Designing a nanobody against an ArsR family regulator

The surface this nanobody covers is a patch of helices and adjoining loops, where oily side chains lie beside charged groups and exposed backbone. It belongs to an ArsR family transcriptional regulator from Alphaproteobacteria.

Target sequence: MSFEDFLAADARLTILKELARQSDGRLNETLLTTVLDTFGYKRSREWVRTQLRKLEELGAVTLMQAGTVLIASITRAGMDHVERRSLLEGVAKPSPEA

Starting nanobody: QVQLQESGGGLVQPGGSLRLSCAASGFTFGSGVMSWVRQAPGEGREWVSDIGAWGTLTFYADSVKGRFTIARDNVKNTLYLLMDSLKSDDTAVYYCARRDVSTGNPYDGFAHWGQGTQVTVSS

Backbone model:
């Protein structure tokens, strides 16, 4: 596993957990970029889109285009990962809650 | 104000073990990748290990793989480095740091450093 793969896997879990916190399970990519920045991922909007496309490929989110901005919605498969019911390859494992 | 305080360093014989701790305050500890970095006398800083924001994903420098274990406790806001099979080459000041990553380079992107704790491995 490369350092870039490590960063991407950790960021993908961060995205899913943040979506899971939303009452409607949704956030746009601009807000997600801001969230990742708070976690120290000072990466481009295009890098964030790459993570969102990978999550869509895994079936963890659906993506909708709203103008020039993507909106990500967490799926049942994404929720199953966050809740440790079924784990996705290429996404960091969630920690047990205390 | 972000503050990081390392502890647990000391003098140990080759083959020995130590557990380093880093207490974090002034930011949400569980909101970032955390790292250990070391500096031997007369040398530059050398990255040792990373742990993901959620504590489940780790990454190690080749020089410490299989001997060192990074861990974190997000309830206590504490980072750990468990060091086994210590060698004289491990003698250094050990710092904990938070990563602010703008590149994929493991030797860059450290922010918010602790004061360091001295580890000395000698017979």

All structures here are computed, and every verdict on binding comes from a predicted score for the interface, not a measurement. Numbering is sequential along each chain and follows no antibody scheme. Each variant alters the nanobody's binding loops (CDR1, CDR2 or CDR3) and is compared with the incumbent, the best design so far.

1. Problem: In CDR3, T103 grazes target F3, L7 and R43, while G104 grazes target F3 and E4. What do T103S and G104S do together? Solution: They are predicted to be harmless, but bring no gain and are not kept. S103 makes a backbone hydrogen bond to target R43, S104 bonds to target E4, and binder F59 loses target M1. The new bonds may merely replace bonds to water.

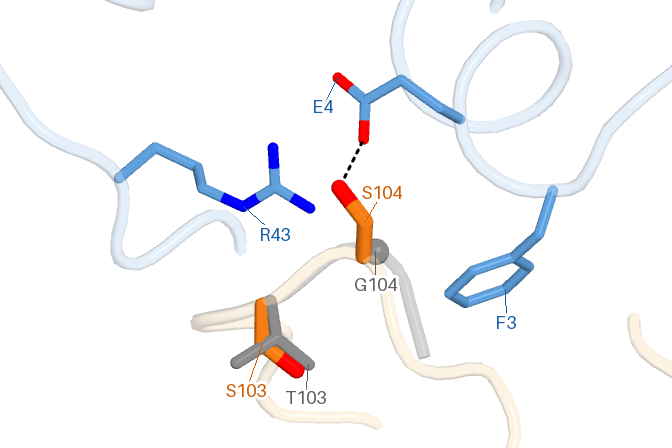
T103S and G104S beside target F3, E4 and R43, with old side chains gray, new ones orange and target residues blue. These views use one predicted model apiece and draw its polar contacts as dashes; the text counts only contacts that most of the models share.

2. Problem: T56 in CDR2 rests against target K93 and hydrogen-bonds to its backbone. How does T56N fare? Solution: It scores below the incumbent. Asparagine keeps those contacts and adds a bond to the backbone of target P94, while binder F59 loses target M1. The contacts do not clearly explain the decline.

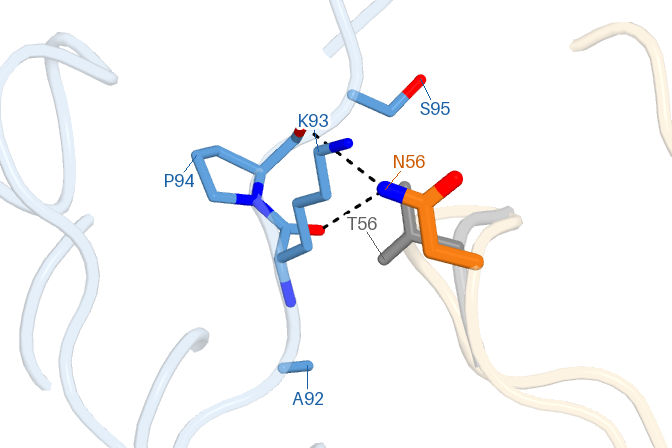
T56N beside target A92, K93, P94 and S95.

3. Problem: G30 in CDR1 only brushes target F39. What follows from adding a methyl group with G30A? Solution: The variant scores level with the incumbent, which stays. Alanine remains marginal, probably too distant to matter. Elsewhere, binder V33 gains target Y41, and binder L57 trades target M1 for D10.

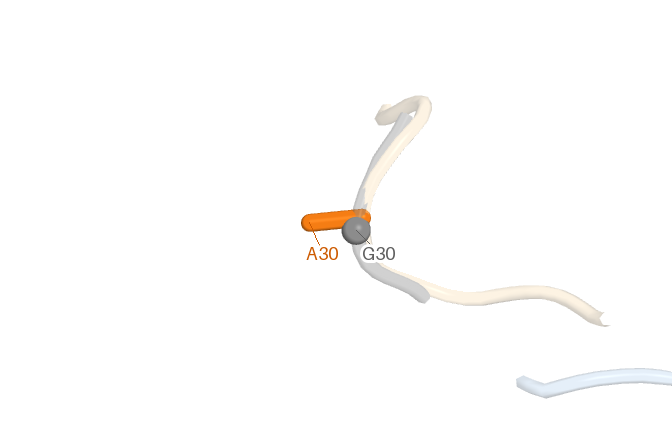
G30A, with no target residue near enough to draw.

4. Problem: L57 in CDR2 nestles among target M1, F6, A9 and A92. What does L57F do in this hydrophobic setting? Solution: The modelled interaction gets much weaker. No reliable binding arrangement emerges, which suggests that a rigid ring fits this space less well than leucine does.

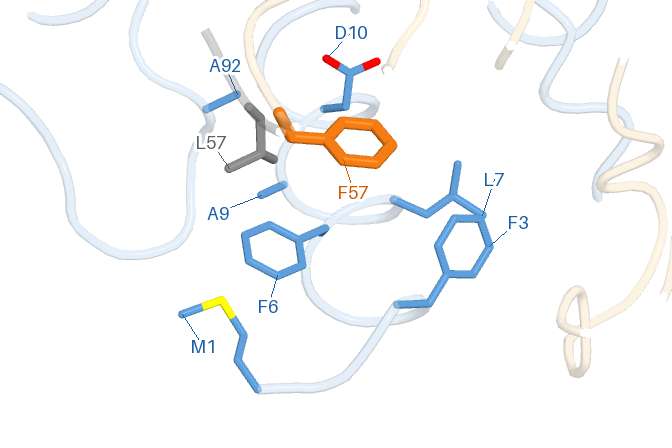
L57F among target residues including M1, F6, A9 and A92.

5. Problem: G52 in CDR2 lies just within reach of target F6 and D10. How does G52K, a positive charge near that aspartate, compare? Solution: It scores far below the incumbent and cannot be placed with confidence. Lysine probably needs more room than exists here, whatever the charge attraction.

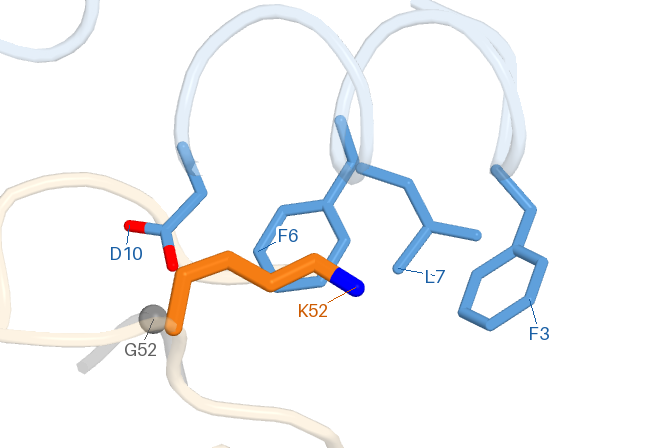
G52K overlaid on the incumbent's pose, with target F3, F6, L7 and D10.

6. Problem: W54 in CDR2 lies against target L13, T14, K17 and F39 and hydrogen-bonds to T14; binder T103 skims target F3, L7 and R43. What happens with W54Y plus T103A? Solution: The pair is predicted to be harmful. Tyrosine keeps the T14 bond and gains target D10, but stops packing against T14 and F39. A103 skims only R43, and binder L57 and F59 lose target M1. The smaller ring may be responsible, though neither change is tested alone.

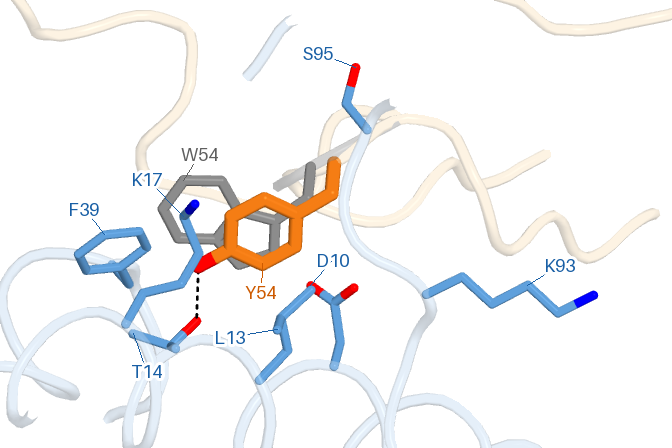
W54Y with target residues including D10, L13, T14, K17 and F39.

7. Problem: Binder W54 spans target L13, T14, K17 and F39, and P106 in CDR3 leans on target F3. What about W54R with P106G? Solution: The modelled interaction becomes far weaker, leaving no trustworthy pose. Lost aromatic packing, a floppier CDR3, or both could be the cause.

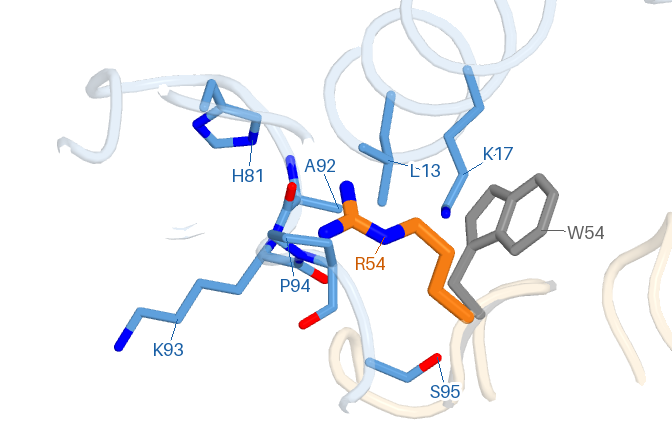
W54R overlaid on the incumbent's pose, with target residues including L13, K17 and K93.

8. Problem: S31 in CDR1 touches target F39. Where does S31I rank? Solution: It scores above the incumbent and takes its place. Isoleucine also meets F39, while binder L57 exchanges target M1 for D10. A hydrocarbon side chain plausibly suits the phenyl ring better than a hydroxyl does.

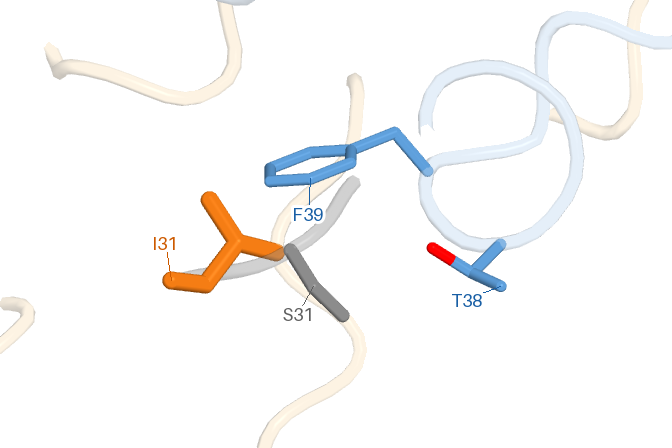
S31I beside target T38 and F39.

9. Problem: Next door, binder G32 makes only glancing contact with target F39. What does G32L bring? Solution: The modelled interaction gets weaker. Leucine does pack against F39, but binder R98 loses its hydrogen bond to the backbone of target T38. The added bulk may displace its neighbours.

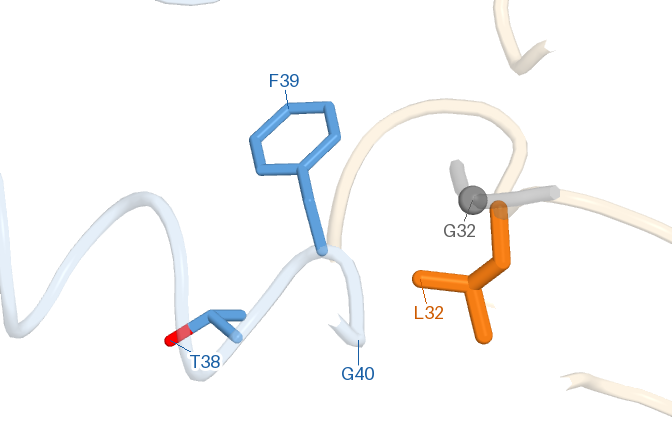
G32L beside target T38, F39 and G40.

10. Problem: V101 in CDR3 contacts target L7 and forms backbone-to-backbone hydrogen bonds with target G40 and K42. How does V101L fare? Solution: It scores about the same, so valine stays. Leucine retains those contacts and adds target F3. Binder D100 gains a salt bridge to target K42, and binder T103 a backbone bond to target R43. Why these additions earn nothing is unclear.

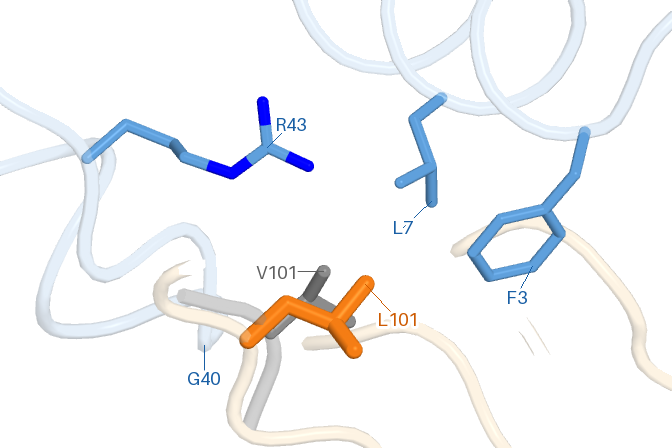
V101L beside target F3, L7, G40 and R43.

11. Problem: Binder I31 meets target F39, and binder T56 holds target K93 through packing and a bond to its backbone. What results from I31Y with T56Q? Solution: Together they are predicted to be harmful. Tyrosine contacts target T38 and F39, and binder L57 regains target M1. Glutamine touches K93 without the hydrogen bond, a possible cost that cannot be separated from tyrosine's effect.

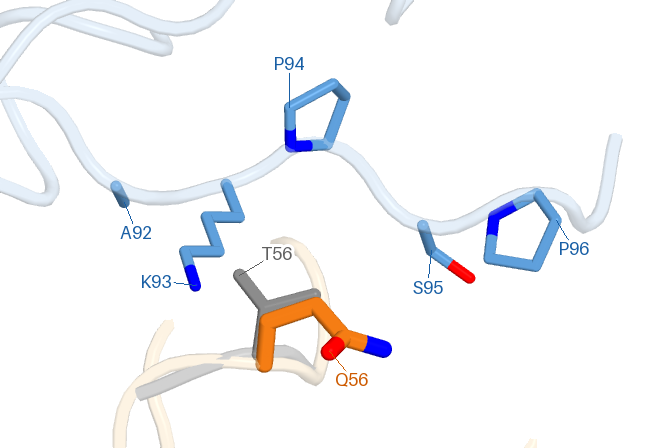
T56Q beside target A92 through P96.

12. Problem: Binder G104 sits at the fringe of target F3, E4 and R43. What is the effect of G104I? Solution: The variant scores below the incumbent. Isoleucine stays at the fringe, and binder V101 loses its backbone bond with target K42. A bulky, branched residue may distort CDR3.

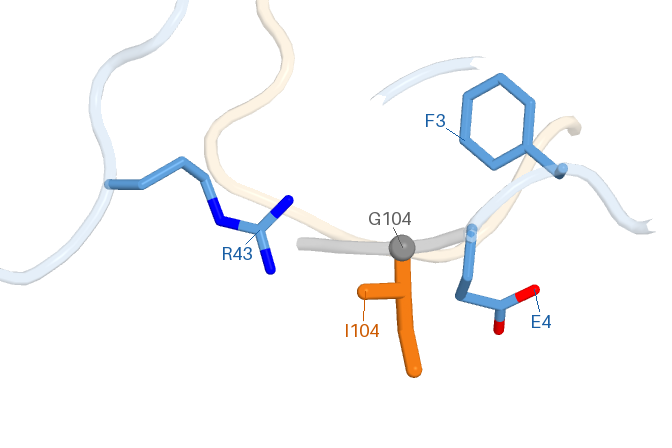
G104I beside target F3, E4 and R43.

13. Problem: F59 in CDR2 covers target S2, F3 and F6. How does F59L compare? Solution: The modelled interaction gets stronger, and this variant becomes the incumbent. Leucine covers target M1, F3 and F6, while binder L57 picks up M1 and binder V101 picks up F3. The smaller side chain seems to let this hydrophobic cluster settle together.

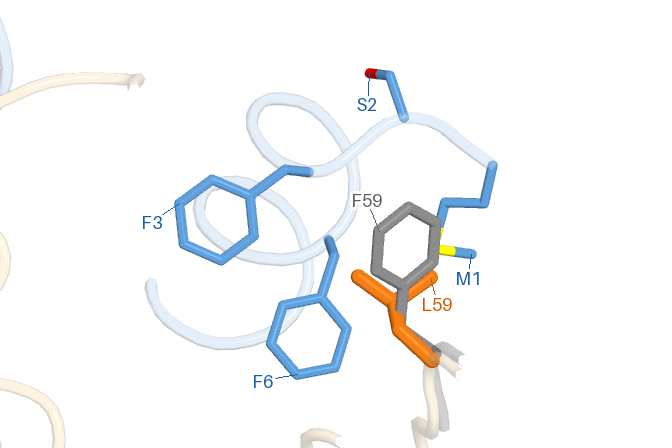
F59L beside target M1, S2, F3 and F6.

14. Problem: With L59 nearby, binder L57 contacts target M1, F6, A9, D10 and A92. What does L57F do on this background? Solution: It is predicted to be very harmful. Phenylalanine keeps all these partners except D10. That hardly explains so large a drop, but both attempts point to a mismatch in shape.

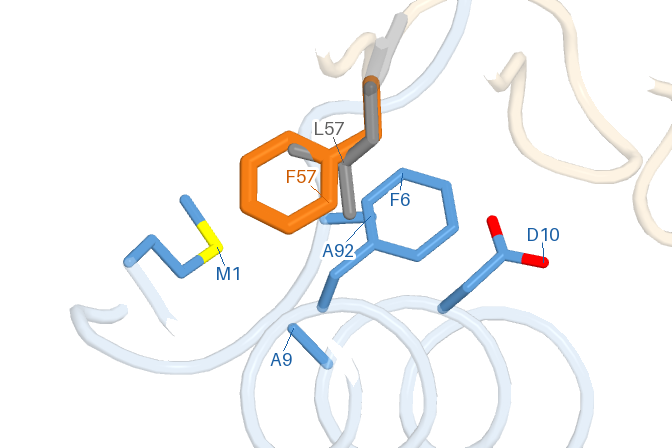
L57F among target M1, F6, A9, D10 and A92.

15. Problem: Binder G52 lightly touches target F6 and D10. What comes of G52P? Solution: The variant scores far below the incumbent, with no dependable model of the complex. Since lysine also fares badly, this spot probably needs glycine's small size or backbone freedom.

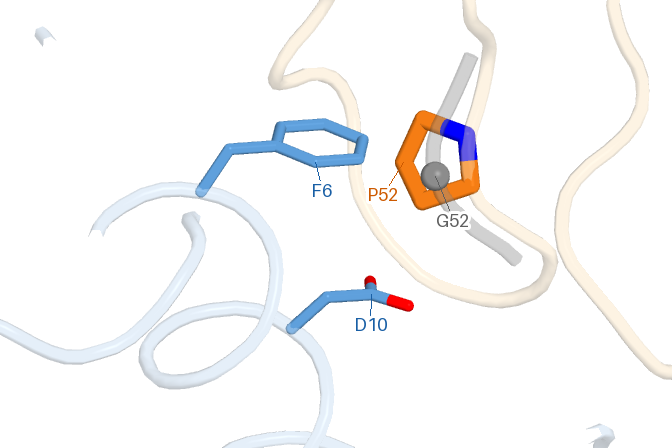
G52P beside target F6 and D10.

16. Problem: A53 in CDR2 touches target F39 and makes a backbone hydrogen bond to target D10; S102 in CDR3 rests on target K42. What do A53T and S102G do? Solution: The pair is predicted to be helpful and is kept. Threonine retains alanine's contacts and adds hydrogen bonds to target D10 and Y41, while G102 only brushes target K42 and R43. Binder R98 gains a bond to the backbone of target F39, and binder I31 loses its F39 packing. The new hydroxyl is a plausible contributor, but neither change is isolated.

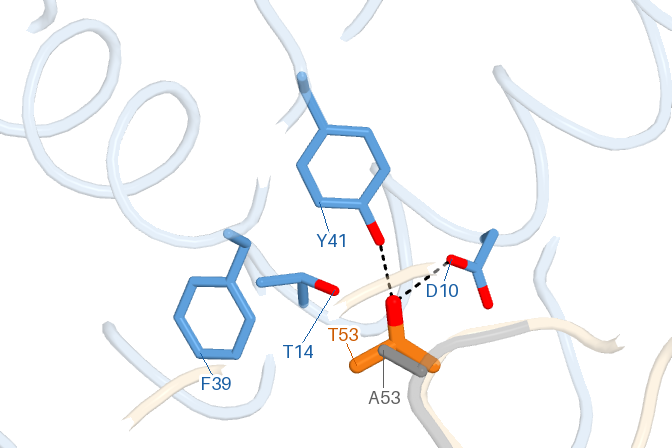
A53T beside target D10, T14, F39 and Y41.

The best design overall carries S31I, A53T, F59L and S102G. It scores far above the start, and its interface is confidently predicted.

Final nanobody: QVQLQESGGGLVQPGGSLRLSCAASGFTFGIGVMSWVRQAPGEGREWVSDIGTWGTLTLYADSVKGRFTIARDNVKNTLYLLMDSLKSDDTAVYYCARRDVGTGNPYDGFAHWGQGTQVTVSS

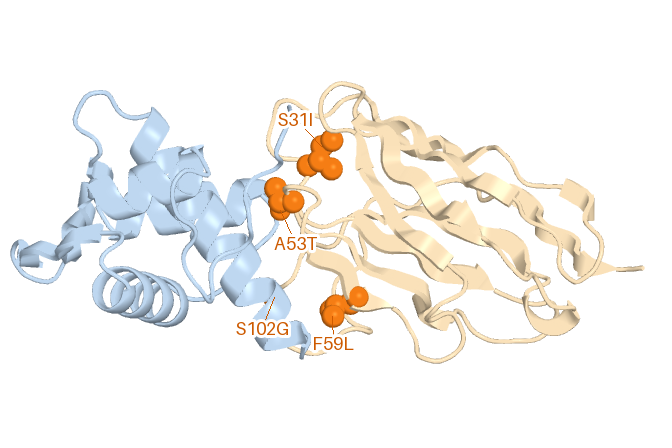
The whole final complex, with the target pale blue, the binder pale orange and side chains that differ from the start as orange spheres.

What, then, does this target want? Around target M1, F3, F6 and L7, the predictions favor medium-sized aliphatic side chains: leucine at binder positions 57 and 59, and valine or leucine at 101, whose backbone pairs with target G40 and K42. They favor tryptophan at 54 against the target helix bearing L13, T14 and K17, although its replacements are tested only in pairs. Binder T56 and R98 supply hydrogen bonds to the target's backbone. Threonine at 53, facing target D10 and Y41, is favored together with glycine at 102. Isoleucine at 31 helps when introduced, though its packing does not persist.

The predictions disfavor phenylalanine at binder position 57, lysine or proline at 52, amide side chains at 56, and bulk at 32 or 104. Throughout, they appear to reward fit more than additional contacts.